Student: What surface does this minibinder cover? The target is a bacterial pyridoxamine 5'-phosphate oxidase N-terminal domain-containing protein.

Target sequence: MELVNKSKKGKLSSKEIDEFLALPIIARIATVKPDGAPHVAPVWQQWDGEAMWVIPRSQSSWYANLSREPRVCISCADDINPEHARVTIEGIAEVVSGPVPLIGQVKQIADEMAIRYMGPEGPSYGAKTAGRLRYLVKITPTKITSWRGEWHKRYIVTE

Starting binder, 64 residues: SMEEELKKEFKDALEVLKKIKDEIHRRVAKQMLFEMVMDDDLDIEEKIQNLKNLKEVMIKMAKR

Here is the predicted structure of the unmutated complex.
């Protein structure tokens, strides 16, 4: 599905953000380590129009970080298409469920994500590790920034 | 050794990855491969098992 208007530069509309975040583009989540230093990890995400959902495994460092400091930042950027569309969400993380195996609501969301990111065979990967404990985390935005358009001249190096 | 097994499983998975036709899903699978090997939260046995699991799924992805 074509979600970005190729002739338009600038901020994405609310509808365009929904469409962009429905694409299988890997996001990056920034969290705060115990000493205050930054941490960044790649994540699969699911956007429902109001909040972003992620499903960390219980042993992951970025889960431990967000459980102590719930302020997070998520970056999703399309580095393939010429518009270089991107959305950044500053938000507050809330643990909704877990630690649980991949069952119930957590499994439903995980399977939906896996289909989007890997295609129809995606859920079979999750099934191989269904017993590993996971959390369902809801990230409520406090600020959303977005852009599409060509790179600024200073990022184009010709030497 | 387990290091040798990890290297072999990673190399085998890379060969299967090349056969996935859908570019978007292939890019996602590629990222999963590299991220799981580099994941400090996983021990070497988990990494090896995860590579085997991912390779099995990728074989199915490649048939589409």
């Amino acid at each position: 599905m074509e979600l970005v208007n190729k002739s338009k530069k600038g901020k994405l509309s609310s509808k365009e953000i929904d469409e962009f975040l429905a694409l299988p583009i890997i996001a990056r989540i920034a969290t705060v380590k115990p000493d205050g230093a930054p941490h960044v990890a790649p994540v699969w995400q699911q956007w429902d129009g109001e909040a972003m959902w992620v499903i960390p495994r219980s042993q992951s460092s970025w889960y431990a970080n967000l459980s102590r400091e719930p302020r997070v930042c998520i970056s999703c950027a399309d580095d393939i298409n010429p518009e270089h569309a991107r959305v950044t969400i500053e938000g507050i993380a809330e643990v909704v469920s877990g630690p649980v195996p991949l069952i119930g609501q957590v499994k439903q969301i995980a399977d939906e994500m896996a289909i989007r990111y890997m295609g129809p065979e995606g859920p079979s990967y999750g099934a191989k590790t269904a017993g590993r404990l996971r959390y369902l985390v809801k990230i409520t935005p406090t600020k959303i920034t977005s852009w599409r358009g060509e790179w600024h001249k200073r990022y184009i190096v010709t030497e | 050794s387990m290091e040798e097994e990890l290297k072999k499983e990673f190399k085998d998975a890379l060969e299967v990855l090349k056969k996935i036709k859908d570019e978007i899903h292939r890019r996602v699978a590629k990222q999963m491969l590299f991220e799981m090997v580099m994941d400090d939260d996983l021990d070497i046995e988990e990494k090896i098992q995860n590579l085997k699991n991912l390779k099995e799924v990728m074989i199915k992805m490649a048939k589409r």

Tutor: It covers a hydrophobic patch formed by the target's Ile26, Trp44, Tyr117, Met118 and Tyr125, bordered by polar and charged residues. The binder's second and third helices lie against it, along with the loop between them. All structures and outcomes here come from computation, and none is measured.

Student: How does the binder mutation N50E fare?

Tutor: It comes out level in the prediction and is not kept. On the third helix, Asn50 hydrogen-bonds to the target's Arg132. Glutamate makes that a salt bridge and adds a hydrogen bond to the target's Tyr125, but a neutral partner seems to serve equally well.

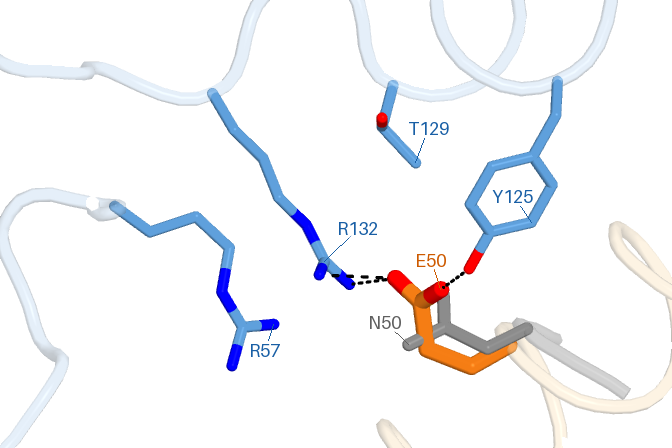
N50E beside the target's Arg57, Tyr125, Thr129 and Arg132, with the old side chain gray, the new one orange and target residues blue. The close-ups each come from a single predicted structure, whose polar contacts are dashed; the description keeps to bonds found in a majority of the models.

Student: What about E35M with L54I?

Tutor: This candidate falls behind the starting design in the prediction. On the second helix, Met35 keeps glutamate's contact with the target's Pro42 and adds Ile26. On the third, Ile54 keeps leucine's contact with the target's Tyr125 and adds Met118. The binder's Val28 loses the target's Ile26, but the contacts do not clearly explain the setback.

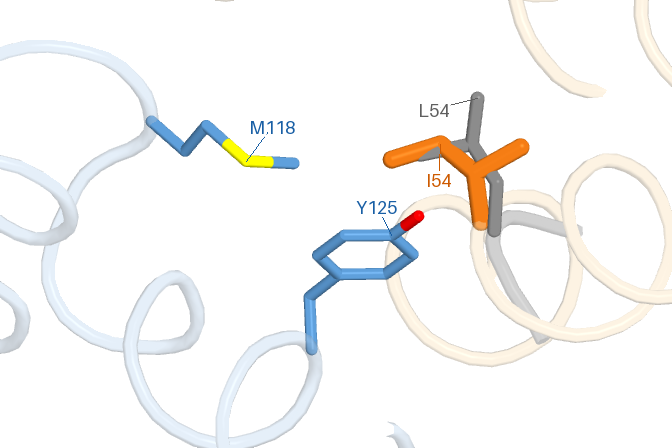
L54I with the target's Met118 and Tyr125.

Student: And V28I with E46K?

Tutor: A much weaker binder is expected, with no reliable placement on the target. The binder's Val28 sits against the target's Ile26, Trp44 and Tyr117, where an extra carbon might crowd. Its Glu46 only grazes the target's Gln59, but lysine would bring positive charge near target arginines. Either could be responsible.

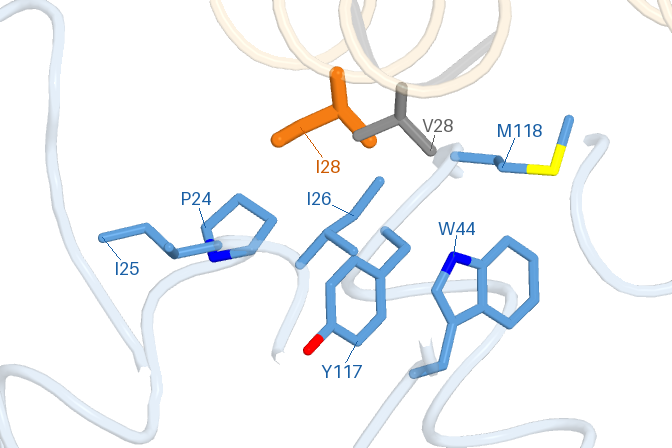
V28I amid the target's Pro24, Ile25, Ile26, Trp44, Tyr117 and Met118.

Student: What happens with I24A and E35N?

Tutor: The pair comes out ahead in the prediction and becomes the best design so far. Alanine largely gives up isoleucine's contact with the target's Pro24, which the binder's Val28 picks up while leaving Ile26. Asn35 rests on the target's Pro42, as glutamate did. Smaller side chains may let the second helix settle better, though neither mutation can be credited alone.

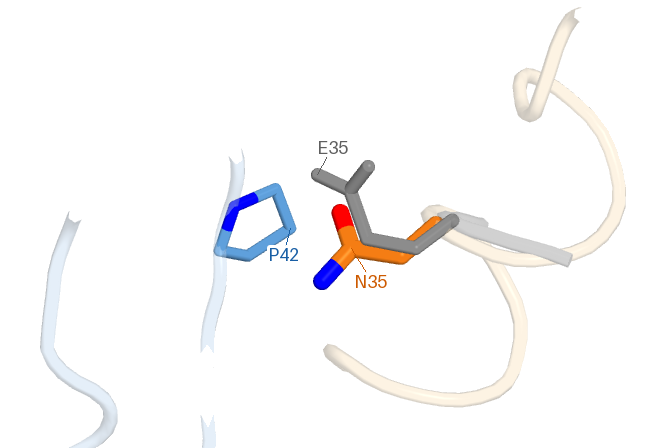
E35N next to the target's Pro42.

Student: What does Q31E do on top of those?

Tutor: It is expected to give a stronger binder, and it is carried forward. Like glutamine, Glu31 lies against the target's Ile26, but it also forms a salt bridge with the target's Arg28. Adding charge while keeping the shape probably explains the gain. Elsewhere, the binder's Glu46 and Arg64 gain hydrogen bonds to the target's Gln59 and Met118 backbone, respectively.

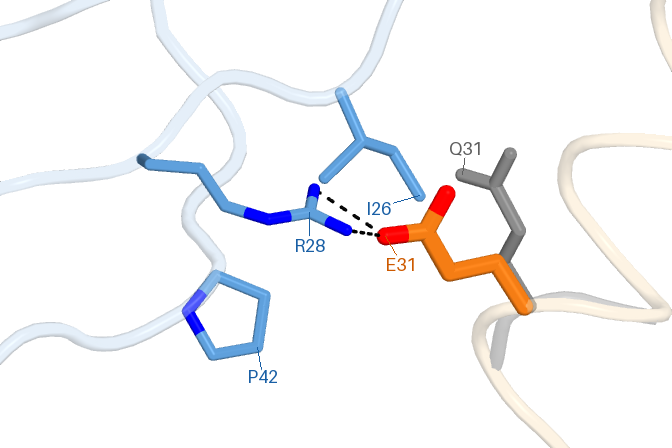
Q31E with the target's Ile26, Arg28 and Pro42.

Student: How about H25L?

Tutor: The prediction puts it behind the best design so far. His25, on the second helix, touches the target's Met118 and hydrogen-bonds to the backbone of Arg116. Leucine keeps only the Met118 contact, and the binder's Arg64 loses its backbone hydrogen bond too. This spot seems to need a polar group as well as bulk.

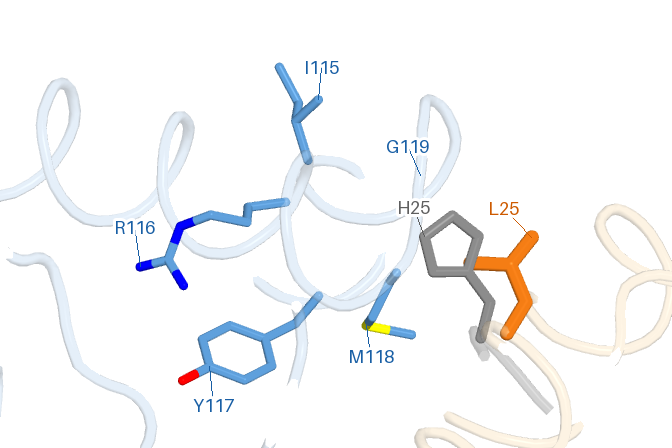
H25L alongside the target's Ile115, Arg116, Tyr117, Met118 and Gly119.

Student: And Q49E?

Tutor: The prediction is essentially unchanged, so it is set aside. Gln49, on the third helix, has no consistent target contact, whereas glutamate forms a salt bridge with the target's Arg132. Exposed ion pairs often gain little because water already solvates both charges, which may apply here.

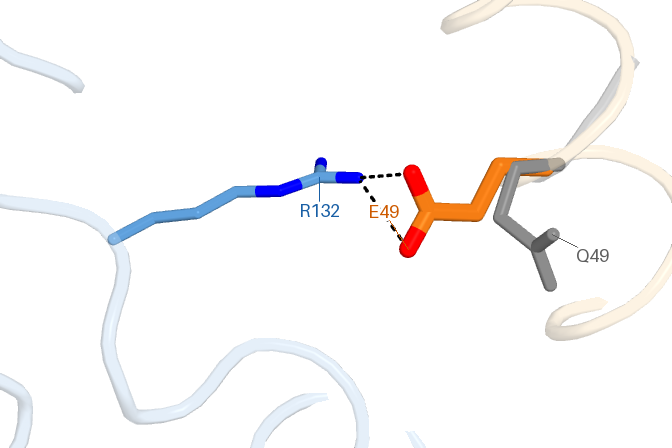
Q49E and the target's Arg132.

Student: What about N50D?

Tutor: It ties with the best design so far in the prediction and is not kept. Aspartate replaces asparagine's hydrogen bond to the target's Arg132 with salt bridges to both Arg57 and Arg132. As with glutamate here, the charge brings no evident advantage.

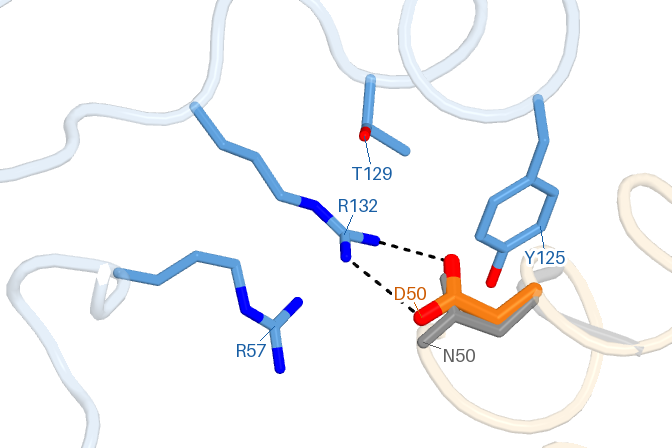
N50D with the target's Arg57, Tyr125, Thr129 and Arg132.

Student: How do R27V and R64Y do together?

Tutor: They are expected to make a weaker binder. On the second helix, Arg27 leans on the target's Ile80, which valine scarcely reaches. The binder's terminal Arg64 touches the target's Pro120, hydrogen-bonds to the Met118 backbone and forms a salt bridge with Glu121. Tyrosine keeps only contact and a hydrogen bond with Glu121. Lost reach or lost charge could each matter.

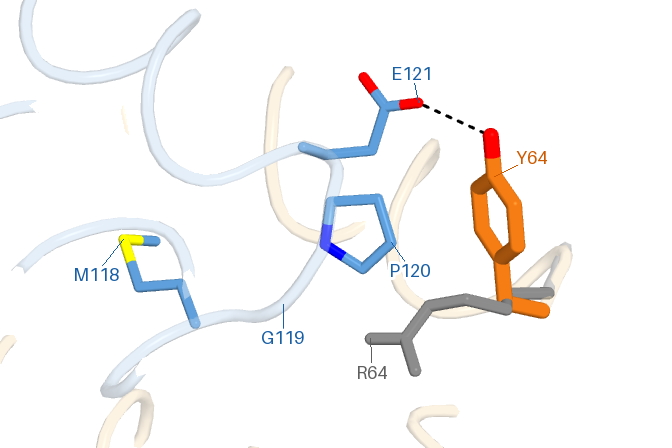
R64Y beside the target's Met118, Gly119, Pro120 and Glu121.

Student: And D41N with V57D?

Tutor: This candidate lands far behind in the prediction, without a dependable bound arrangement. In the binder's loop, Asp41 hydrogen-bonds to the side chain and backbone of the target's Ser61, and neutral asparagine may do that less well. The binder's Val57 nestles against the target's Glu121, Tyr125 and Lys128, so aspartate could bury a charge near another acid. The two effects cannot be separated.

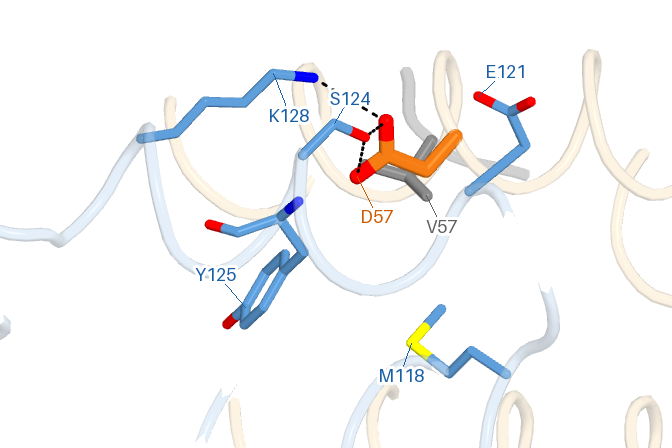
V57D among the target's Met118, Glu121, Ser124, Tyr125 and Lys128.

Student: What about N35L and R64L?

Tutor: A weaker binder is predicted. Leu35 touches the target's Pro42 just as asparagine does. Leu64 retains the target's Pro120 but gives up arginine's salt bridge to Glu121 and hydrogen bond to the Met118 backbone. Both candidates lacking the binder's Arg64 trail, which suggests it helps, although each carries a second mutation.

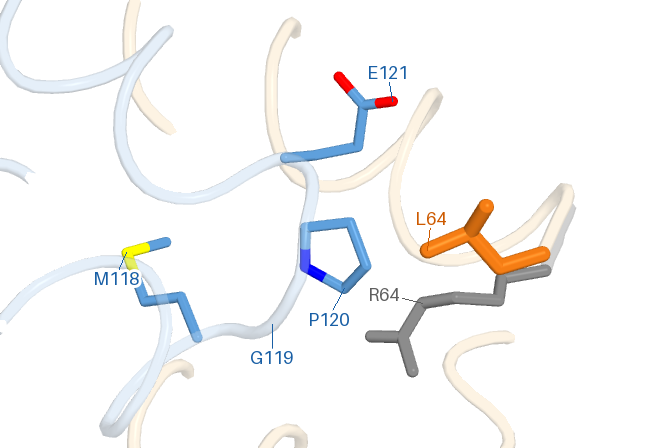
R64L with the target's Met118, Gly119, Pro120 and Glu121.

Student: What comes of A29V with Q49E?

Tutor: The pair moves ahead in the prediction and becomes the best design so far. On the second helix, Ala29 has no lasting target contact, while valine reaches the target's Met118, as the binder's Val57 now does too. Glu49 again pairs with the target's Arg132. Since Q49E alone makes no difference, the likely source is valine's hydrophobic packing, though the two may cooperate.

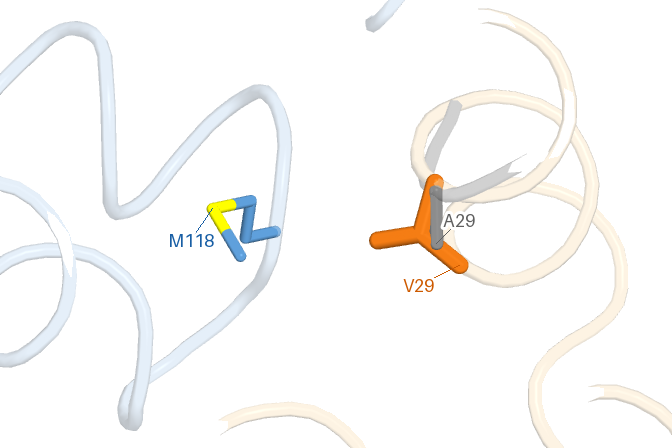
A29V next to the target's Met118.

Student: How about D41L and L54F?

Tutor: They come out far behind in the prediction. Leucine cannot make aspartate's hydrogen bonds to the target's Ser61, and it leaves Ser60 as well, merely brushing Gln59. Phe54 keeps leucine's contact with the target's Tyr125 and adds Met118. The loop's lost anchor is a plausible cause, but the larger ring could also disturb the fit.

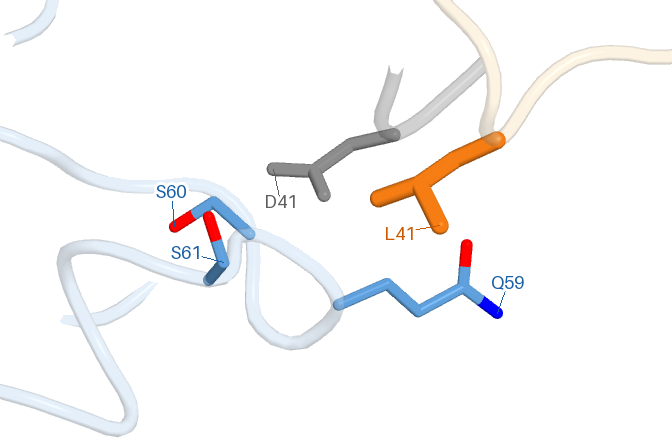
D41L by the target's Gln59, Ser60 and Ser61.

Student: And D41L with M32R?

Tutor: This is also expected to be a much weaker binder. The loop again loses the target's serines. On the second helix, Met32 fits against the target's Trp44, Met118 and Tyr125, while arginine loses Met118 and brings charge into a hydrophobic patch. Sharing D41L with the previous candidate makes that mutation suspect, but it never appears alone.

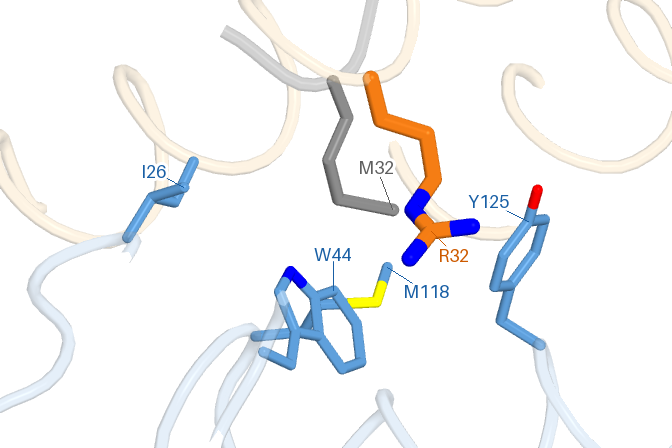
M32R with the target's Ile26, Trp44, Met118 and Tyr125.

Student: What do E31D and E46D do?

Tutor: The prediction places them far behind. Asp31 still touches the target's Ile26 but loses the salt bridge to Arg28. In the best design so far, Glu46, on the third helix, forms salt bridges with the target's Arg57 and Arg132 and hydrogen-bonds to Gln59. Asp46 holds none of these. Both mutations keep the charge and remove one carbon, so reach seems to matter at one or both sites.

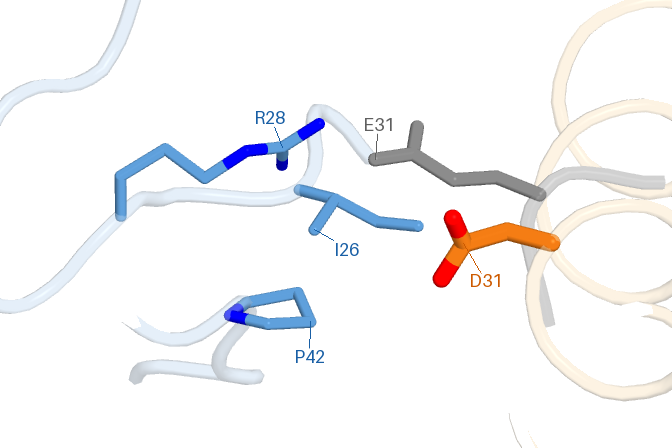
E31D beside the target's Ile26, Arg28 and Pro42.

Student: What about E46A with E49M?

Tutor: Expect a weaker binder, going by the prediction. Neither new side chain keeps a regular target contact, so both glutamates' links to the target's Arg132 vanish, along with Glu46's links to Arg57 and Gln59. Given how little Q49E does alone, losing Glu46 may matter more.

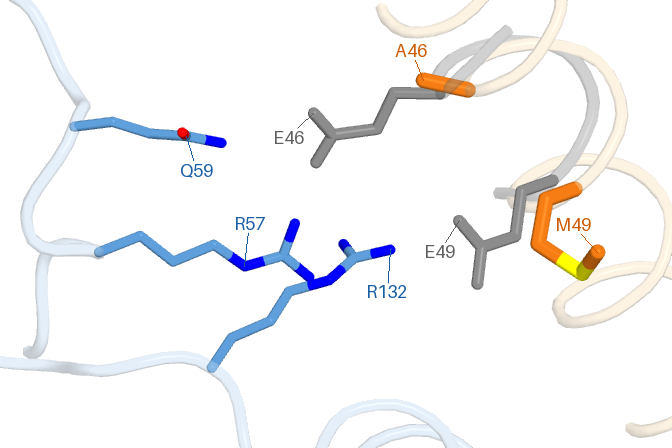
E46A and E49M with the target's Arg57, Gln59 and Arg132.

Student: And L54R with M61V?

Tutor: This candidate trails by a wide margin in the prediction. Arg54 still meets the target's Tyr125, but puts a charge where leucine was hydrophobic. Near the end of the third helix, Val61 keeps methionine's contact with the target's Glu121 and loses Met118. The binder's His25 also switches hydrogen-bond partners. Either mutation could be unsettling the central packing.

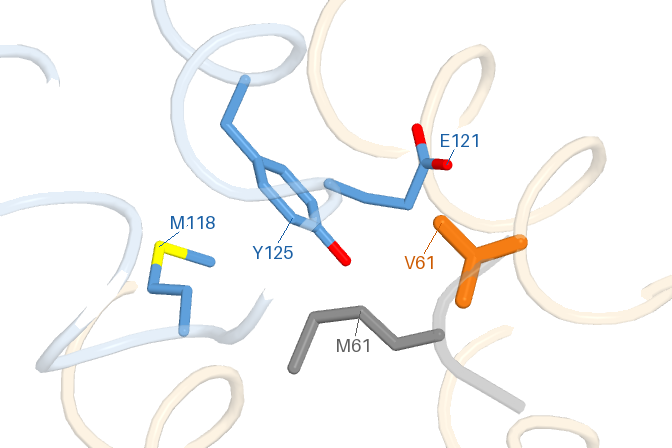
M61V with the target's Met118, Glu121 and Tyr125.

Student: How does M36I fare?

Tutor: It comes out even in the prediction and is not kept. At this position on the second helix, methionine and isoleucine both only skim the target's Tyr125, so the swap probably matters little. The binder's Glu46 loses its salt bridge to the target's Arg57 without evident cost.

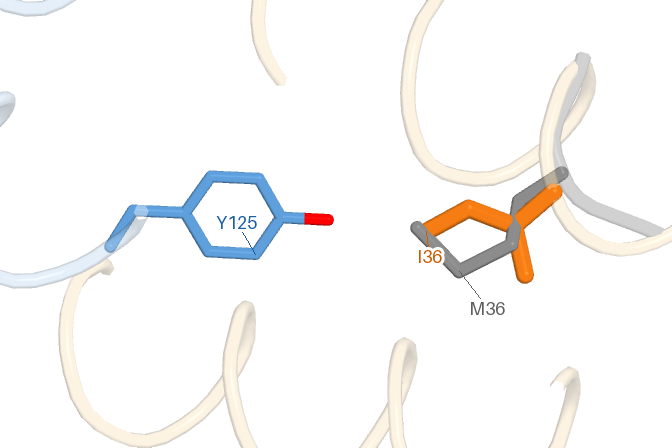
M36I near the target's Tyr125.

Student: Which design is best overall?

Tutor: The one carrying I24A, A29V, Q31E, E35N and Q49E. It is expected to be a much stronger binder than the starting design, and its interface is modelled with confidence.

Final sequence: SMEEELKKEFKDALEVLKKIKDEAHRRVVKEMLFNMVMDDDLDIEEKIENLKNLKEVMIKMAKR

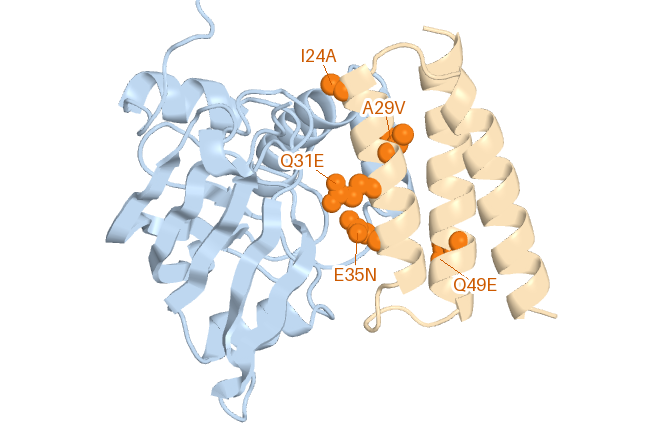
The final complex, with the target pale blue, the binder pale orange and side chains that differ from the start as orange spheres.

Student: So what does this target want from a binder?

Tutor: The predictions favor a hydrophobic center, with the binder's Val28, Val29, Met32, Leu54, Val57 and Met61 covering the target's Trp44, Tyr117, Met118 and Tyr125. Around it, they favor polar side chains that reach specific target partners: Glu31 for Arg28, His25 for the Arg116 backbone, Asp41 for Ser61, Glu46 for Gln59 and Arg132, and Arg64 for Glu121. The compact pair Ala24 and Asn35 suits the edges, while binder positions 36, 49 and 50 tolerate the alternatives tried.

They argue against putting charge in the center, shortening the glutamates at binder positions 31 and 46, or replacing the polar anchors with hydrophobic residues. Single mutations support Glu31 and His25 directly, while most of the other preferences are inferred from paired changes.